The binder covers a largely helical surface of a HigA family addiction module antitoxin from Comamonadaceae, where charged and hydrophobic side chains lie around a short connecting loop.

The target sequence: MTALHTPPHPGEVLREYLPVDMSVTEVALRIGVSRQAFSKLLNGKAGVSAEMACRLASALQTRAEFWLSLQQAFDLWQVRQSGLPKVQRLAGLAKQ

The starting binder, an antibody Fv: VH: QVQLVQSGAELKKPGASVKLSCKASGYTARYYFVSWVKQATGQGLEWIGEIFPPIDLTYYNEKFKGRATLTADKSTSTAYMELRSLRSEDSAVYFCAREEFPDRSDIWGTGTTVTVSS VL: DIQMTQSPSSLSASVGDRVTITCKASDHIYDVLAWYQQKPGQAPRLLISGASDLQTGVPSRFSGSGTGKDYTLTISSLQPEDFATYYCQQGFSSPLTFGGGTKVEIK

Computed backbone of the complex, before any changes:
């Protein structure tokens, strides 16, 4: 009934995929990243890079594109919430 | 235990559309994928696409050239696949499958047979 | 698109034989690879995910190996109930793609 109105940060979705009995430190080690970098992602303090997307794809057996798509949806939503200043069209600028 | 119940067999004429359903029963995770797979008689498996219902994120096999549309109704735990402009080559069994932690598609429906004939 | 070339397309073997099926991806898939078993009239059954992770309830005679582009499913001692068609699937990049399948027949 109620549609999802706010796309989740990739870290929120990722937290649902992690084994419940495995520490953040152990997950980070298996993925091959620092605990600090991984914790920032889980807490919504950092986004998903292309390299992280590939690591998550292997670790969780997802497509790599999924994590980037989540990041895209969240980032576009954030811009809509903060507003976009008026932007001039490029049509008609290059005459001569 | 999650089970996927698929809609019944369809007999269609070329040019028609069909909308197949795939309903999950039992407990389900908040975040999951539903994928759709075609298998014509005596042929292999062919991925059509998948949907991530929480944000209606869809991925399609270009081979279906925009003829397929995947949707989901989260309130009824039902996913749908509509295939338009049916051709005889679309005669096949269509499976839905659900991807859960941390595995690929480990829960499959029993399939829906679609027959397209003049 | 990432193509999955599976071989052989069919084979016949005796009960107790070691059977090996291979899949070659046209590009790196980072071990995002699954093996399925399908018997006539049934939906596919997931055997292995992550190239080598055996699913719960799947007999230990099944194993998967490989990395990069080259992957192998092995049945160490073929049983009568293993008559089926086997498929690999890469799940790394859209469109997801299956191998062409390997039909295993028991002599």
């Amino acid at each position: 009934m109620t549609a999802l109105h706010t796309p989740p940060h990739p870290g929120e979705v990722l937290r649902e995929y992690l084994p419940v009995d495995m520490s953040v430190t152990e997950v980070a080690l298996r993925i091959g990243v620092s605990r600090q970098a991984f914790s920032k992602l889980l807490n919504g303090k950092a986004g998903v890079s292309a390299e992280m997307a590939c690591r998550l794809a292997s670790a969780l057996q997802t497509r790599a594109e999924f994590w980037l798509s989540l990041q895209q949806a969240f980032d576009l939503w954030q811009v809509r919430q903060s507003g976009l200043p008026k932007v001039q069209r490029l049509a008609g600028l290059a005459k001569q | 235990q999650v089970q996927l119940v698929q809609s019944g067999a369809e007999l269609k004429k070329p040019g028609a559309s069909v909308k197949l359903s795939c309903k999950a029963s039992g407990y389900t995770a908040r975040y999951y994928f539903v994928s759709w797979v075609k298998q014509a008689t005596g042929q292999g498996l062919e991925w059509i696409g998948e949907i991530f219902p929480p944000i209606d994120l869809t991925y399609y096999n270009e081979k279906f050239k925009g003829r397929a549309t995947l949707t989901a109704d989260k309130s009824t735990s039902t996913a749908y696949m509509e295939l338009r402009s049916l051709r005889s080559e679309d005669s096949a069994v269509y499976f839905c499958a659900r991807e859960e932690f941390p595995d690929r598609s480990d829960i499959w429906g029993t399939g829906t047979t679609v027959t397209v004939s003049s | 698109d990432i193509q999955m070339t599976q071989s052989p397309s069919s084979l016949s073997a005796s009960v107790g034989d070691r059977v090996t099926i291979t899949c070659k991806a046209s590009d790196h898939i980072y071990d995002v690879l699954a093996w399925y078993q399908q018997k006539p009239g049934q939906a596919p059954r997931l055997l292995i995910s992550g190239a080598s992770d055996l699913q719960t309830g799947v007999p230990s005679r099944f194993s998967g190996s490989g990395t990069g582009k080259d992957y192998t499913l092995t049945i160490s001692s073929l049983q009568p109930e293993d008559f089926a068609t086997y498929y690999c699937q890469q799940g790394f990049s859209s469109p997801l793609t299956f191998g062409g399948g390997t039909k295993v027949e028991i002599k």

All structures and outcomes here are computed, so any statement about binding describes a predicted interface that no experiment has tested. Numbering runs sequentially along each chain. Binder residues are marked heavy or light, and all others belong to the target. Each mutant is made from, and compared with, the working design, meaning the best so far.

Heavy Asp103, in CDR-H3, has no stable contact with the target. What comes of changing it to Ser?

Prediction: The mutant is a better predicted binder and becomes the working design. Serine makes no lasting contact either, so the contacts do not explain the gain.

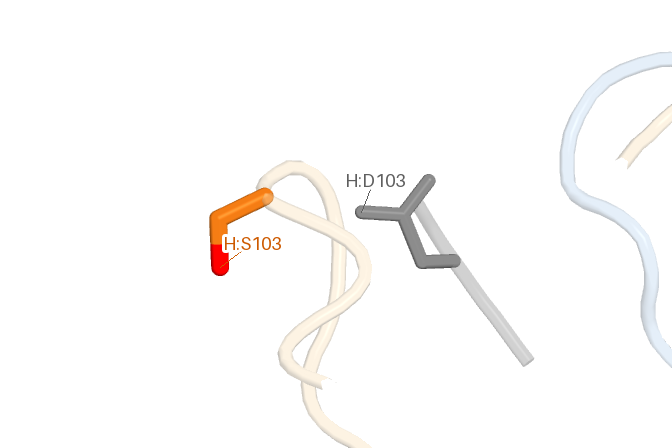
Heavy Asp103 to Ser, overlaid, with the old side chain gray and the new orange; target residues, blue in close-ups, are too distant to appear. Only one of the repeated predictions is pictured each time, with dashes for its possible hydrogen bonds; the text follows the consensus of the predictions, so the two can differ.

Heavy Arg104, in CDR-H3, rests against target Gln61 and hydrogen-bonds to its backbone. How does Phe fare here?

Prediction: It comes out behind, and arginine stays. The ring lies against Gln61 without the hydrogen bond. That loss need not be the cause, since a rigid, bulky ring may simply fit poorly here.

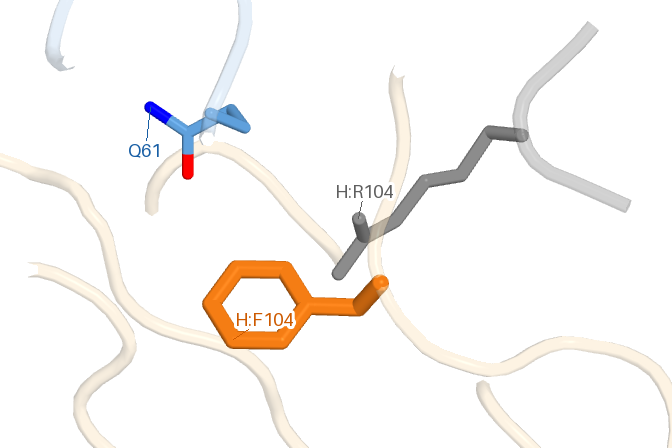
Heavy Arg104 to Phe, overlaid beside target Gln61.

Heavy Tyr31, in CDR-H1, lies across target Val13, Glu16 and Tyr17. What if it becomes Ile?

Prediction: This is a poorer predicted binder and is dropped. Isoleucine reaches only Glu16, and heavy Arg30 loses its salt bridge to Glu12. The smaller side chain probably gives up coverage of the helix with no polar contact in return.

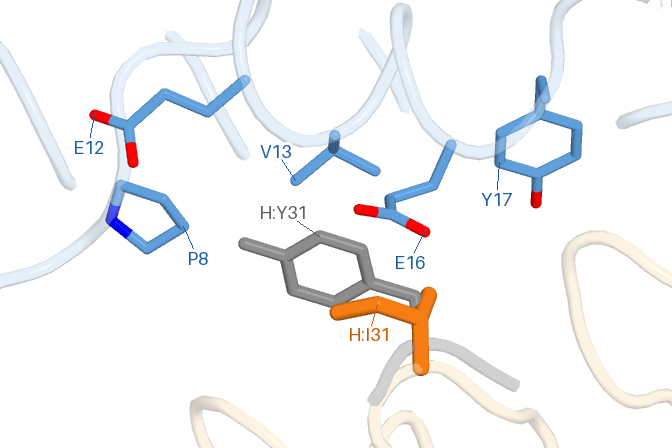
Heavy Tyr31 to Ile, with target Pro8, Glu12, Val13, Glu16 and Tyr17.

Heavy Tyr59, in CDR-H2, touches target Arg63 and Glu65 and hydrogen-bonds to Ser69. What does His do in its place?

Prediction: The mutant falls behind, so tyrosine remains. Histidine keeps the Ser69 bond but loses the packing, and light-chain backbone bonds to Gln61 and Arg63 disappear. Despite new polar contacts elsewhere, uncovering Arg63 may be costly.

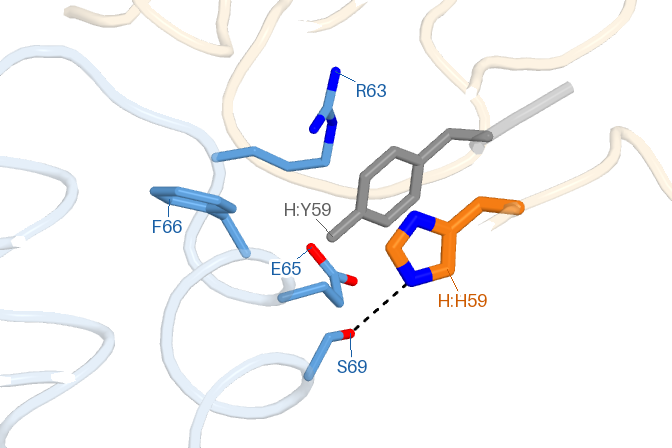
Heavy Tyr59 to His, with target Arg63, Glu65, Phe66 and Ser69.

Heavy Arg30 forms salt bridges with target Glu12 and Glu16, while heavy Phe52 leans on Phe66. What follows from heavy Arg30 to Gly together with heavy Phe52 to Val?

Prediction: The pair comes out about level and is not kept. Glycine has no stable contact and valine only grazes Phe66. Heavy Ile55 moves onto Phe66 as other neighbours leave it, perhaps compensating in part.

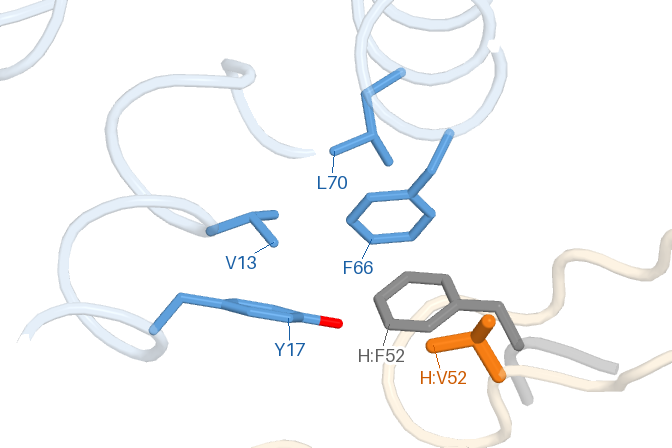
Heavy Phe52 to Val, with target Val13, Tyr17, Phe66 and Leu70.

Light Ser94, in CDR-L3, hydrogen-bonds to target Arg63 and Glu65. How does Asp compare?

Prediction: Little changes, and serine stays. Aspartate forms a salt bridge with Arg63 but sits near the negative Glu65, so attraction and repulsion plausibly cancel.

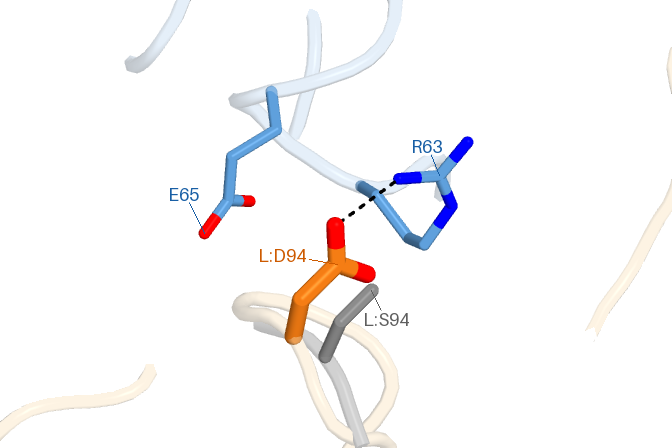
Light Ser94 to Asp, with target Arg63 and Glu65.

Heavy Arg104 still holds the backbone of target Gln61. What happens if it becomes Gln?

Prediction: The mutant roughly ties with the working design, which stands. Glutamine merely brushes Tyr17 and Leu60, suggesting that the arginine's hold on Gln61 is dispensable.

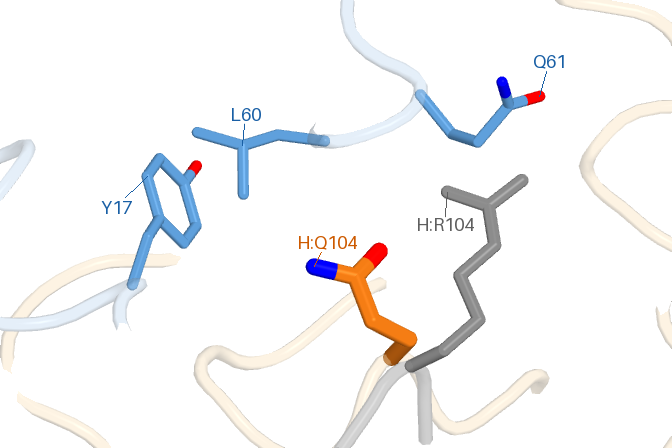
Heavy Arg104 to Gln, with target Tyr17, Leu60 and Gln61.

Heavy Tyr32, in CDR-H1, just reaches target Tyr17. What is the effect of Asn here?

Prediction: Modelled binding is about the same, and the substitution is set aside. Asparagine has no lasting contact. The backbone of heavy Tyr31 gains a hydrogen bond to Tyr17 while heavy Arg104 loses its bond to Gln61, possibly an even trade.

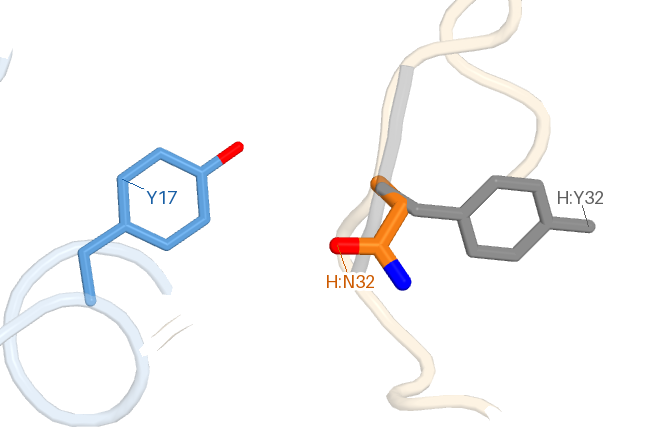
Heavy Tyr32 to Asn, with target Tyr17.

Heavy Tyr59 still spans target Arg63, Glu65 and Ser69. How does Met do there?

Prediction: It comes out about even, and tyrosine is retained. Methionine loses the Ser69 bond but stays against Arg63, the reverse of histidine. Covering Arg63 therefore seems the more important job.

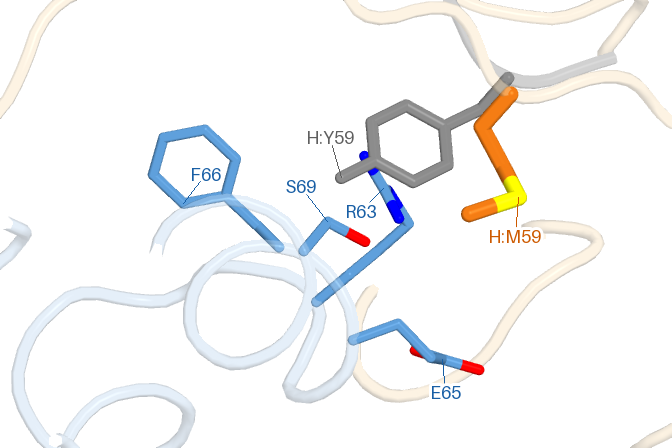
Heavy Tyr59 to Met, with target Arg63, Glu65, Phe66 and Ser69.

Heavy Glu50, in CDR-H2, sits against target Arg63 in a salt bridge. What results from changing it to Arg?

Prediction: The mutant is a far poorer predicted binder and is discarded. It cannot be placed reliably on the target, so its contacts are unknown. Repulsion between the two arginines is the likely cause.

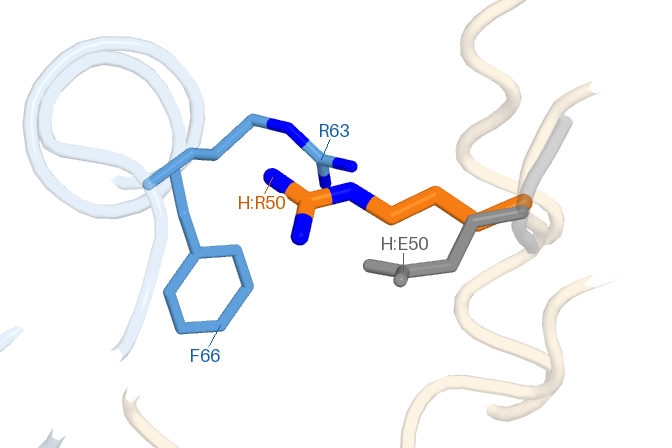
Heavy Glu50 to Arg, laid onto the earlier pose beside target Arg63 and Phe66.

In CDR-H3, heavy Glu99 has no stable contact and heavy Arg104 bonds to target Gln61. What about heavy Glu99 to Lys combined with heavy Arg104 to Leu?

Prediction: This mutant comes out ahead, and both substitutions enter the working design. Lysine grazes Gln61, leucine makes no lasting contact, and heavy Phe52 gains contact with Val13. These small changes explain little, and neither substitution can be credited alone.

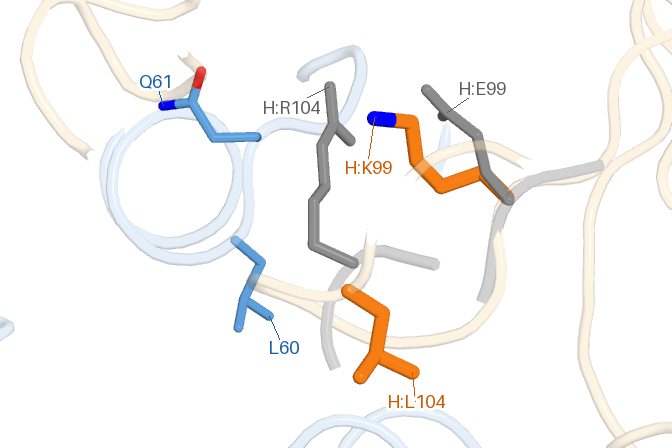
Heavy Glu99 to Lys and heavy Arg104 to Leu, with target Leu60 and Gln61.

Heavy Lys99 now lightly touches target Gln61. What if it becomes Arg?

Prediction: It lands far behind, and lysine stays. Arginine hydrogen-bonds to the Gln61 backbone, but contacts elsewhere with His5, Val13 and Arg63 are lost. Its broader tip may nudge the interface out of alignment, though the contacts hardly explain so large a drop.

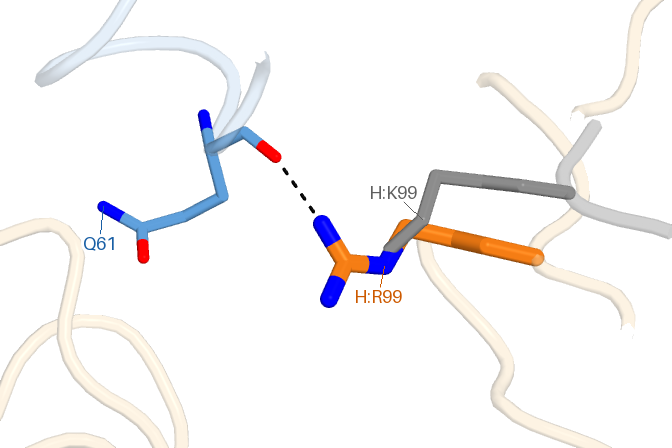
Heavy Lys99 to Arg, with target Gln61.

Heavy Asp56, in CDR-H2, has no consistent contact with the target. What does Gly bring?

Prediction: The result is essentially unchanged, and aspartate remains. Glycine has no partner either, which probably explains the tie, although heavy Lys99 gains a bond to the Gln61 backbone.

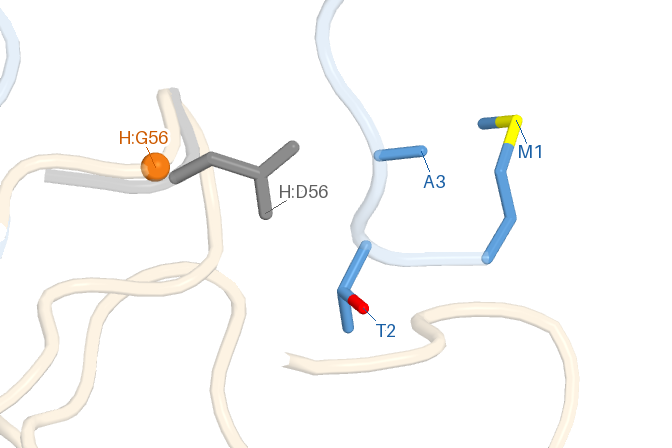
Heavy Asp56 to Gly, with target Met1, Thr2 and Ala3.

Heavy Phe33 rests on target Phe66, and light Val32 on Ala57 and Gln61. How does heavy Phe33 to Met with light Val32 to Ala turn out?

Prediction: Together they make a poorer predicted binder, and neither is kept. Methionine touches Tyr17, Thr62 and Phe66, while alanine only skims the target. Hydrogen bonds from heavy Tyr59 to Ser69 and light Gly91 to Arg63 vanish. Looser packing by the loop may contribute, but either substitution could be responsible.

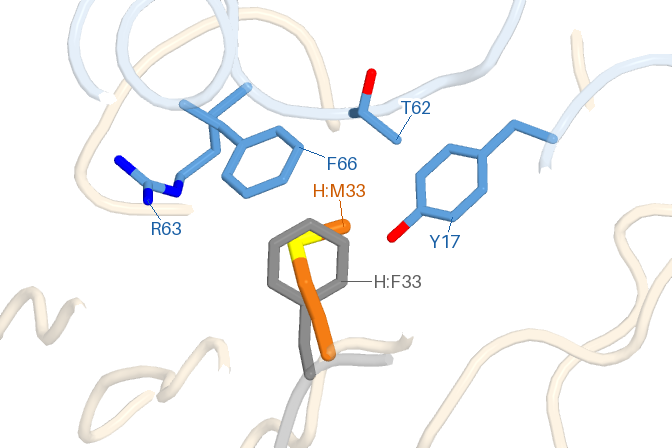
Heavy Phe33 to Met, with target Tyr17, Thr62, Arg63 and Phe66.

Light Ser94 now hydrogen-bonds only to target Glu65. How does Asp fare in this working design?

Prediction: Again it comes out level and is left out. The salt bridge to Arg63 reappears, probably offset once more by the like charge of Glu65.

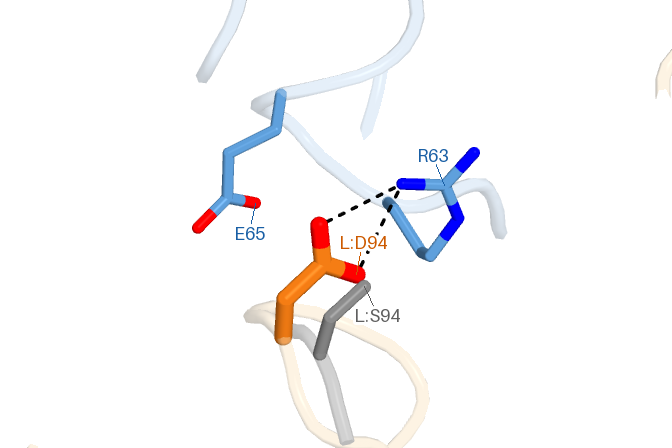
Light Ser94 to Asp, beside target Arg63 and Glu65.

Heavy Phe101, in CDR-H3, lies against target Glu16 and Tyr17. What happens with Leu?

Prediction: The two are comparable predicted binders, so phenylalanine stays. Leucine still meets Tyr17, suggesting that this contact does not require an aromatic ring.

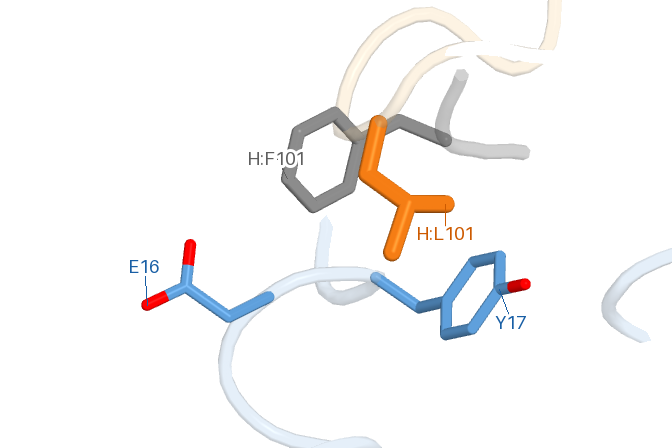
Heavy Phe101 to Leu, with target Glu16 and Tyr17.

Heavy Tyr31 now covers target Pro8, Glu12, Val13 and Glu16, with a hydrogen bond to Glu12. What comes of changing it to Arg?

Prediction: Neither pulls ahead, and tyrosine is kept. Arginine covers less surface but, unlike isoleucine, forms a salt bridge with Glu16, which may repay the lost packing.

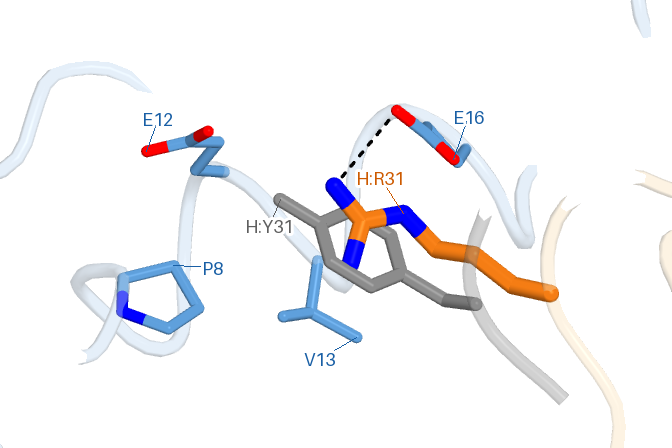
Heavy Tyr31 to Arg, with target Pro8, Glu12, Val13 and Glu16.

Light Leu96, in CDR-L3, presses against target Arg63. What does Asp do here?

Prediction: The mutant is a better predicted binder and becomes the working design. Aspartate forms a salt bridge with Arg63, heavy Trp47 settles against the same arginine, and heavy Lys99 bonds to the Gln61 backbone, though some other contacts go. The charge probably pays here because it meets Arg63 without crowding Glu65.

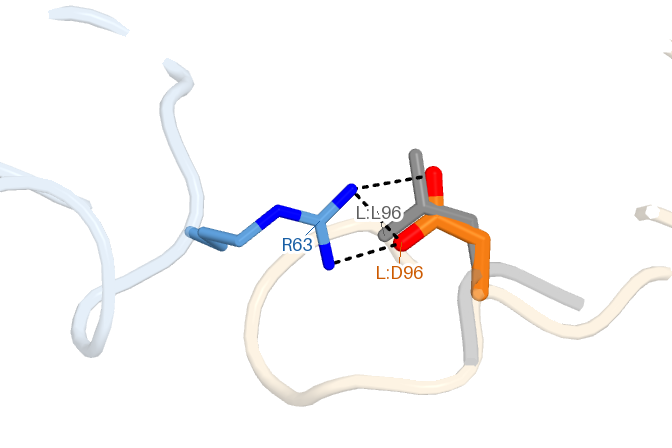
Light Leu96 to Asp, with target Arg63.

This last mutant is the best overall and comes out far ahead of the start in the prediction. It carries heavy Asp103 to Ser, heavy Glu99 to Lys, heavy Arg104 to Leu and light Leu96 to Asp.

Its sequence: VH: QVQLVQSGAELKKPGASVKLSCKASGYTARYYFVSWVKQATGQGLEWIGEIFPPIDLTYYNEKFKGRATLTADKSTSTAYMELRSLRSEDSAVYFCARKEFPSLSDIWGTGTTVTVSS VL: DIQMTQSPSSLSASVGDRVTITCKASDHIYDVLAWYQQKPGQAPRLLISGASDLQTGVPSRFSGSGTGKDYTLTISSLQPEDFATYYCQQGFSSPDTFGGGTKVEIK

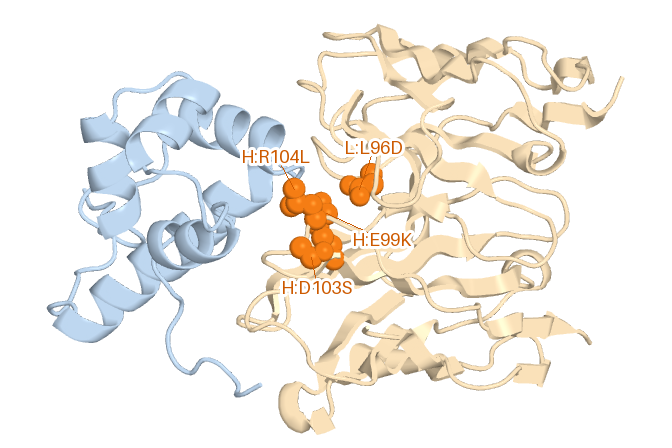
The final complex, with the target pale blue, the binder pale orange and the substituted side chains as orange spheres.

The predictions favor a binder built around target Arg63, with acidic side chains at heavy 50 and light 96 and a tyrosine or methionine at heavy 59 to cover it. In the final model, light-chain backbone hydrogen bonds hold the surrounding stretch from Ser58 to Glu65. Heavy Phe33, heavy Phe52 and heavy Leu57 give Phe66 hydrophobic partners, while heavy Phe101 and heavy Leu104 meet Tyr17. Facing the acidic helix, heavy 31 does best with broad tyrosine packing or an arginine salt bridge. In CDR-H3, the predictions prefer heavy Ser103 and the pairing of heavy Lys99 with heavy Leu104, for unclear reasons.

They weigh most strongly against arginine at heavy 50 or heavy 99. They also disfavor isoleucine at heavy 31, histidine at heavy 59, phenylalanine at heavy 104, and heavy Met33 combined with light Ala32. An added acid brings a predicted gain where it reaches Arg63 and stays clear of Glu65.